# Reading side-chain swaps in a minibinder against an Okeania endonuclease

A phenylalanine on one of the target's helices lies at the heart of this site, with leucines and lysines nearby and a stretch of loop alongside. The target is an endonuclease from an unclassified Okeania, possibly just one domain of it, and the binder is a 63-residue minibinder. Every structure and binding effect here comes from computation, and none is measured.

Target sequence: MRSKTNKFNAVKTTANGIKFDSKYESQVYLKLRHILRLESIHCHHRAAYLGENGPDKRLCISNAYWRVDFMIKDGSKSLFAIEAKGRFTQPDKFKFLLWELYQNIPLIVVHSERNKPRGLHSSGLVHFLVWEQFNLMSGKDLVELVKVIKNRCRG

Starting binder: MSAEQKFVAKFAESVIEEGGREMSEEEIEEVYDEVAEDFEDEPEIDPDEHKDDLVEAILEVLS

Computed backbone of the complex, before any changes:
Amino acid sequence: MRSKTNKFNAVKTTANGIKFDSKYESQVYLKLRHILRLESIHCHHRAAYLGENGPDKRLCISNAYWRVDFMIKDGSKSLFAIEAKGRFTQPDKFKFLLWELYQNIPLIVVHSERNKPRGLHSSGLVHFLVWEQFNLMSGKDLVELVKVIKNRCRG
Amino acid sequence: MSAEQKFVAKFAESVIEEGGREMSEEEIEEVYDEVAEDFEDEPEIDPDEHKDDLVEAILEVLS
């Protein structure tokens, strides 16, 4: 008798029928599901590129939007976004700057400690958070971080 | 805002106003060059240093 068991914990079925762009993104999703209500988590959400707070409403158009990994909502109201970054590239500097200029809610960028971006710092609405710290947070901790970020932006 | 932030904002506004996601990469690069001319007096901005990265960033945002 020969028995060779393939022990594998396959990527969680791209988790509830949702396909993720990377294994890291799926890990962030699973953590979010652990600490937040499922209905508040919107994957691959399209946010308006220029947001409601843009200085010129002509530039708030439907064909210019940002696709975020996760948007956390309360009903129809967007509260904050989360982006999973396994690797930073030079274009990312400008993508986060565009968020700072045109969006009105926090973006939390979850990354590994060893892949911290050079020249990118938590300021304004964009906040960089190490995975190990994120992984230890409760939902209450995450909501409190969002409040801290918003208070920082008000000056 | 910093000079860099003003440059990036002007570039993004110009791309969206000229066609947004319907623009080709070449058309977006042309907008970059036009906006860069408006900022040539700014010593903090080296337009050749960031062109490829900023064009790639705007393409990703508009996709």

That phenylalanine is target F94. The binder meets the site mainly with its first and third helices, and each candidate is built on, and compared with, the best design so far.

## 1. Positions 13 and 56

Swapping E to D at position 13 and E to Q at position 56 improves predicted binding. On helix 1, the shorter acid keeps its hydrogen bond to target Y102 and adds contact with target L59. On helix 3, binder Q56 rests against target P91 as the glutamate did, without the charge. Either swap could be responsible, and both carry forward.

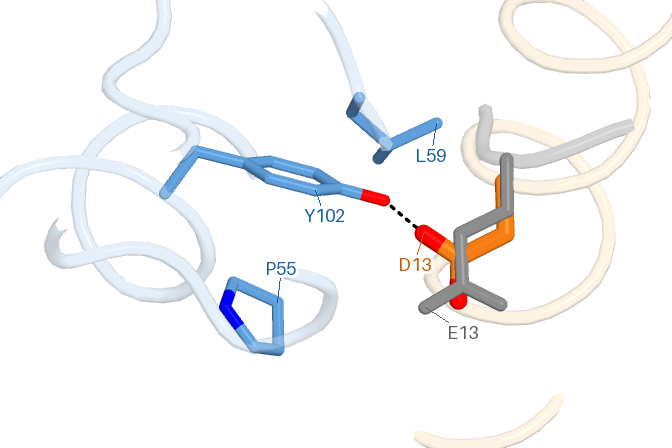
E to D at position 13 near target P55, L59 and Y102, with the old side chain gray, the new one orange and target residues blue. Throughout, dashed lines are the polar contacts of just the one model drawn; the discussion ignores those that don't recur across predictions.

## 2. Positions 54 and 63

With L to S at position 54 and S to A at position 63, predicted binding is sharply reduced. The candidate has no reliable bound structure and is dropped. Binder L54 on helix 3 lies against target F94, whereas the terminal S63 only grazes target Y65. Losing the leucine's greasy surface is the likelier cause, though neither swap is tested alone.

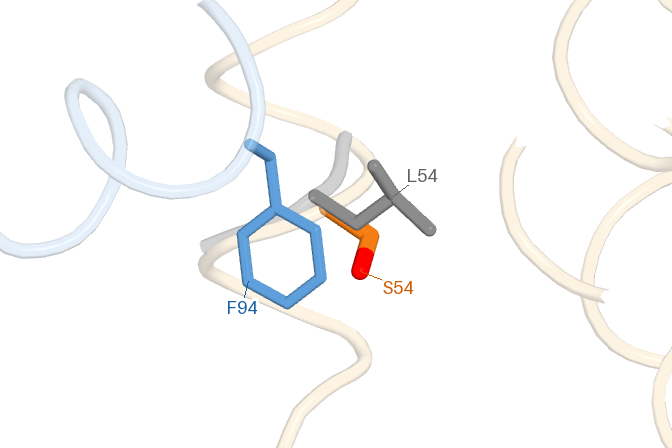
L to S at position 54, beside target F94.

## 3. Positions 13 and 60

D to F at position 13, together with E to D at position 60, greatly reduces predicted binding. The first swap removes the group that hydrogen bonds to target Y102. The second shortens a helix 3 acid that forms a salt bridge with target K95 while sitting near target D92. The model cannot place this binder with confidence, so the blame stays unassigned, and neither swap is kept.

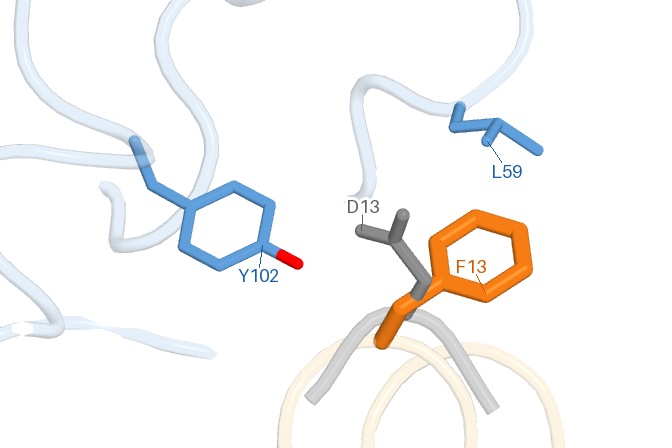
D to F at position 13, with target L59 and Y102.

## 4. Position 4

Predicted binding is reduced by E to W at position 4. The helix 1 glutamate forms a salt bridge with target K93. Tryptophan gives that up and touches target F94, while binder V8 loses F94 and binder R21 loses target Y65. The bulky ring may be displacing useful contacts, and the glutamate stays.

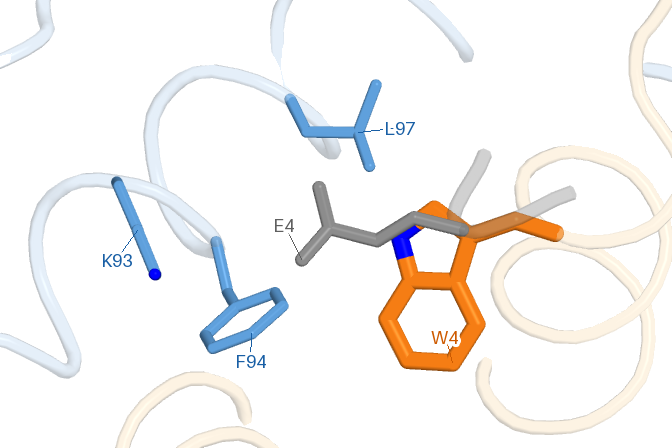
E to W at position 4, among target K93, F94 and L97.

## 5. Position 53

D to W at position 53 leaves predicted binding far lower, with no trustworthy docked arrangement. The binder's aspartate on helix 3 fits against target Q90, P91 and F94. Tryptophan is probably too large for that spot, although the lost charge could also matter. The swap is discarded.

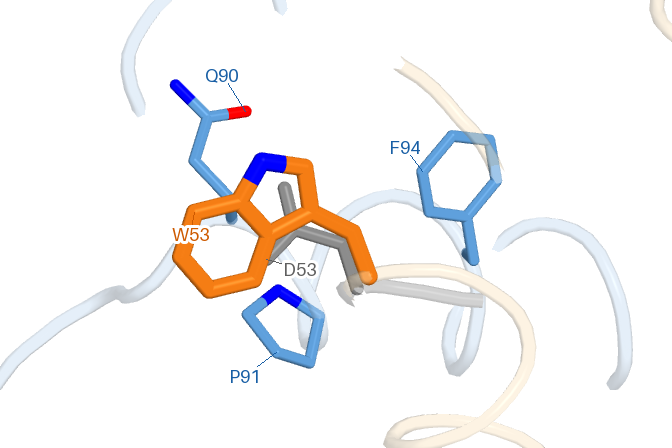
D to W at position 53, facing target Q90, P91 and F94.

## 6. Positions 13, 16 and 61

This candidate combines D to E at position 13, I to V at position 16 and V to I at position 61, and predicted binding improves. The restored glutamate keeps the hydrogen bond to target Y102 and trades target L59 for P55. Binder V16 on helix 1 retains target L59 and A64 and adds Y49 and L50.

On helix 3, binder I61 extends the valine's contact with target Y49 to W66 and K95. A closer hydrophobic fit is a plausible explanation, but no swap can be singled out. All three join the best design so far.

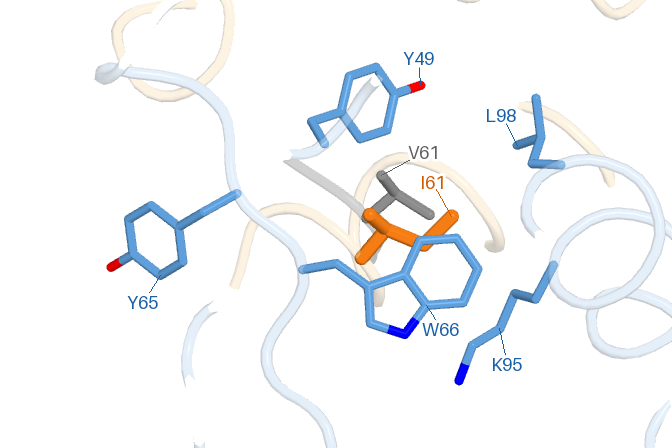
V to I at position 61, surrounded by target Y49, Y65, W66, K95 and L98.

## 7. Position 13

On its own, E to V at position 13 reduces predicted binding by a wide margin. Valine touches target L59 but gives up P55 and Y102, including the hydrogen bond. This suggests the position suits an acid better than a short hydrophobic branch, which is also a poorer helix former. Binder E13 remains.

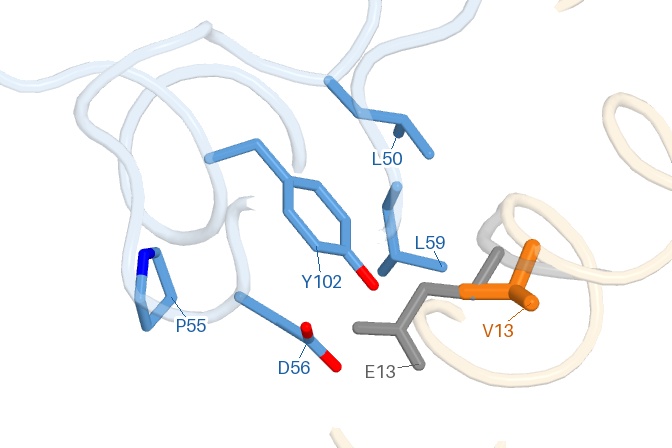
E to V at position 13, near target L50, P55, D56, L59 and Y102.

## 8. Positions 13 and 57

Pairing E to Q at position 13 with A to L at position 57 brings a steep reduction in predicted binding. No convincing complex emerges, and the pair is set aside. Glutamine can still hydrogen bond but lacks the charge. Binder A57 on helix 3 sits against target P91, where leucine may not fit. Either could account for the loss.

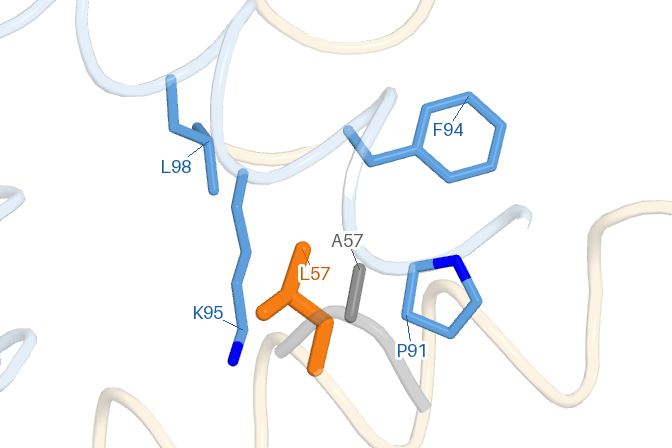
A to L at position 57, with target P91, F94, K95 and L98.

## 9. Position 63

For S to L at position 63, predicted binding is reduced. Neither residue makes lasting contact with the target from the binder's tail, so the contacts do not explain the result. Serine is retained.

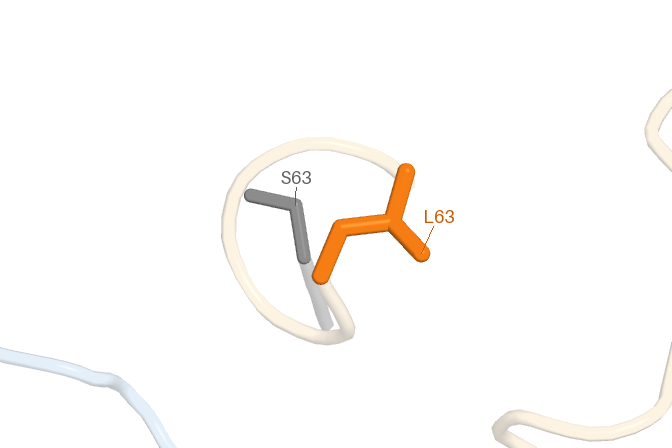
S to L at position 63, with no target residue close enough to draw.

## 10. Position 12

A to F at position 12 gives improved predicted binding and is carried forward. The helix 1 alanine touches only target Y49, while phenylalanine reaches target I61, A64, L98 and Y102. It appears to fill a hydrophobic pocket that a methyl group leaves mostly empty.

Elsewhere, binder M1 gains target P55 and binder R21 loses target Y65. Binder E13 and E17 also end up near target D56, which shares their negative charge.

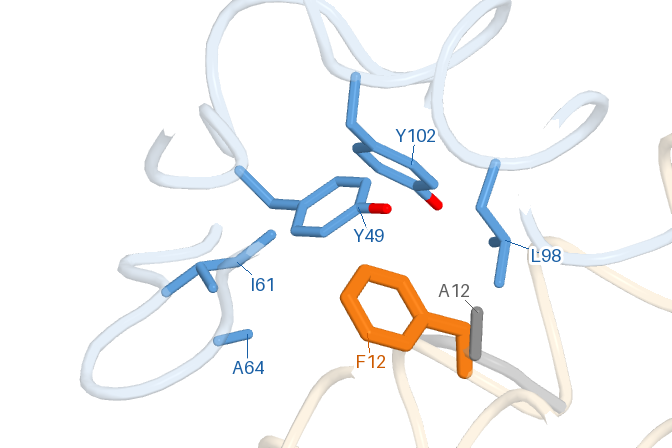
A to F at position 12, amid target Y49, I61, A64, L98 and Y102.

## 11. Position 17

Changing E to R at position 17 improves predicted binding. This helix 1 position keeps its contact with target L59, and a salt bridge to target D56 replaces the like-charge pairing. Turning repulsion into attraction probably explains the gain. Arginine becomes part of the best design so far.

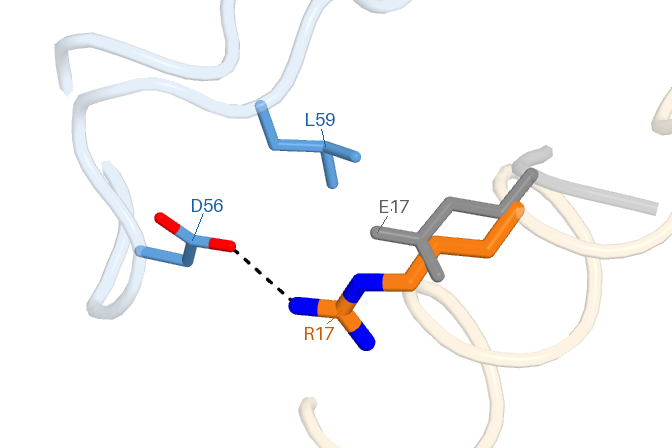
E to R at position 17, next to target D56 and L59.

## 12. Positions 12 and 57

Predicted binding is heavily reduced with F to E at position 12 and A to K at position 57, and the binder's placement becomes uncertain. Glutamate would put a charge in the pocket around target L98. Lysine would put a long, charged chain where alanine nestles against target P91 and F94. Both look costly, but their effects cannot be separated, and neither is adopted.

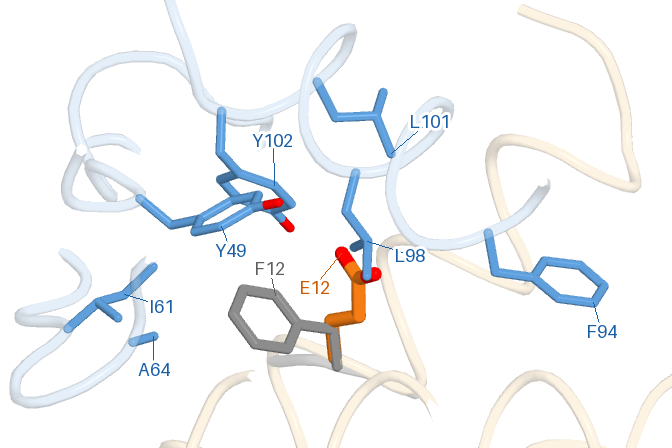
F to E at position 12, laid onto the earlier design's pose, with target Y49, I61, A64, F94, L98, L101 and Y102.

## 13. Position 12

F to Y at position 12 causes a large reduction in predicted binding. Tyrosine keeps target L98 and Y102 and picks up Y49, but loses target I61 and A64. The only chemical difference is a hydroxyl, so the pocket seems to lack either room or a polar partner for it. Phenylalanine stays.

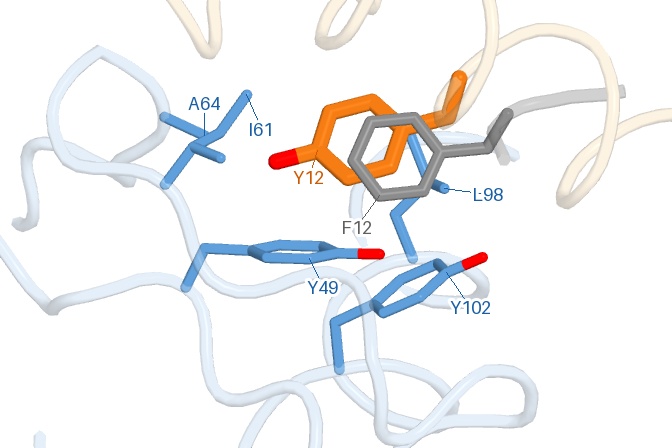
F to Y at position 12, with target Y49, I61, A64, L98 and Y102.

## 14. Positions 5 and 13

With Q to W at position 5 and E to N at position 13, predicted binding falls a long way. On helix 1, binder W5 extends the glutamine's contact with target L97 to E100 and L101. Binder N13 keeps the hydrogen bond to target Y102 but loses its snug fit against Y102 and L59.

Farther off, binder F12 loses target I61, and binder I61 loses a backbone hydrogen bond to target Y65. The whole interface may have shifted, through either swap, and the candidate goes no further.

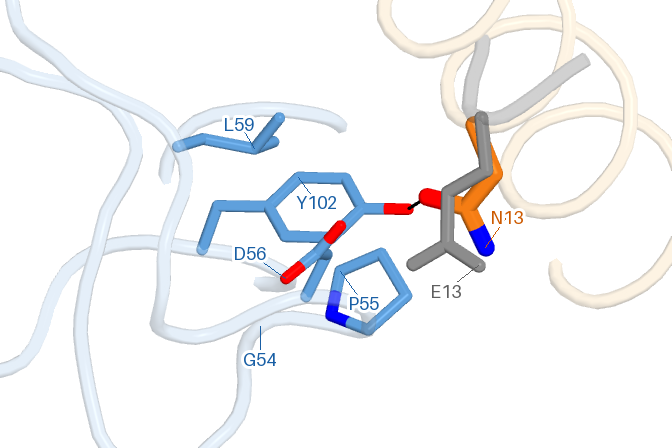
E to N at position 13, near target G54, P55, D56, L59 and Y102.

## 15. Positions 4 and 12

E to L at position 4 plus F to M at position 12 improves predicted binding, and both are kept. Leucine gives up the salt bridge to target K93, holds on to target L97 and adds F94. Unlike the earlier tryptophan, it leaves binder V8 in touch with F94. Methionine keeps target I61, L98 and Y102 but loses A64.

Binder V8 also gains target L101, and binder I58 gains target L98, suggesting a better hydrophobic fit from one or both swaps. Binder E13 loses its hydrogen bond to target Y102, so that bond appears dispensable here.

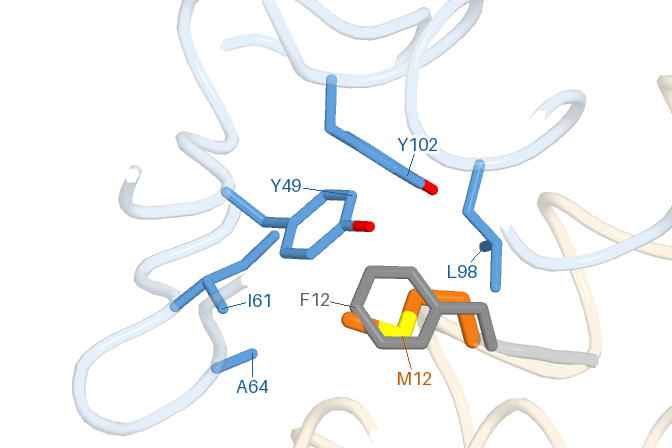
F to M at position 12, among target Y49, I61, A64, L98 and Y102.

## 16. Position 62

L to M at position 62 leaves predicted binding essentially unchanged. Both side chains touch target A64 from the end of helix 3, and their similar size and greasiness probably make them interchangeable. The best design so far keeps leucine.

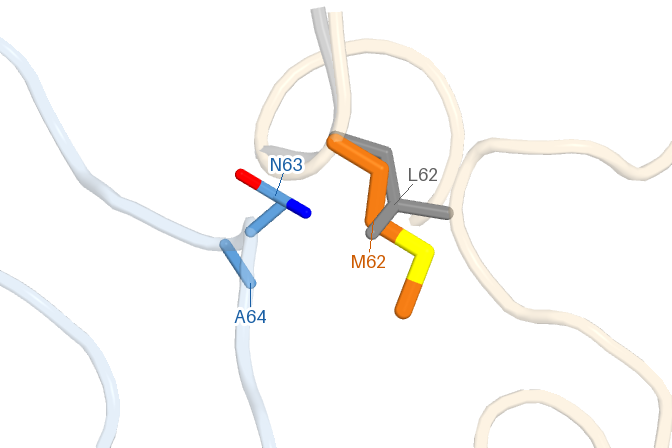
L to M at position 62, beside target N63 and A64.

## 17. Positions 3, 21 and 61

After A to V at position 3, R to K at position 21 and I to V at position 61, predicted binding is about the same. Position 3 on helix 1 has no persistent target contact, and binder K21 in the loop meets target N63 as arginine does. Binder V61 keeps target Y49 and the backbone hydrogen bond to Y65, exchanging K95 for L98. These conservative swaps seem tolerated as a set, but are not carried forward.

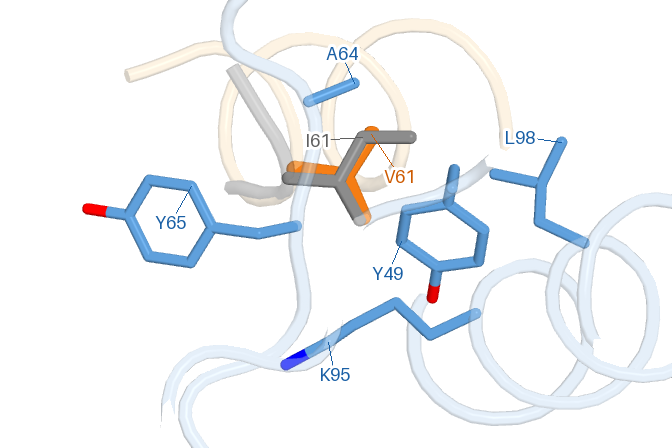
I to V at position 61, with target Y49, A64, Y65, K95 and L98.

## The resulting design

Candidate 15 is the best overall, with a confidently modelled interface and predicted binding greatly improved over the start. The binder now carries L4, M12, V16, R17, Q56 and I61, with position 13 back at glutamate.

Final binder: MSALQKFVAKFMESVVREGGREMSEEEIEEVYDEVAEDFEDEPEIDPDEHKDDLVQAILEILS

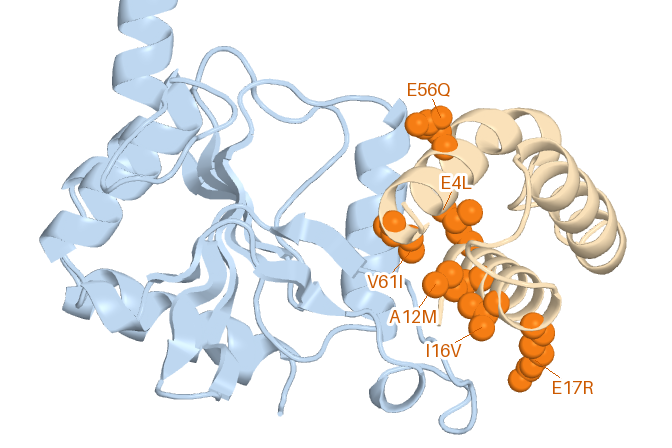
The whole final complex, with the target pale blue, the binder pale orange and side chains that differ from the start as orange spheres.

## What this target wants from a binder

The predictions favor hydrophobic cover over target F94, L97, L98 and L101, supplied by binder L4, V8, L54 and I58. Position 12 does best with a sizeable nonpolar side chain, phenylalanine or methionine, reaching target I61, L98 and Y102. Valine at 16 sits against the target's loop, and either isoleucine or valine suits position 61 beside target Y49.

Around that core, they favor arginine at 17 opposite target D56 and an acid at 13, although the Y102 hydrogen bond alone does not explain that preference. Binder E60 pairs with target K95 in the final design, and the compact D53 and A57 lie against target F94.

The clearest things to avoid are tyrosine at 12, valine at 13, tryptophan at 4 or 53, and leucine at 63. Serine at 54, a charge at 12 and larger residues at 57 also look risky, but that evidence comes only from paired swaps.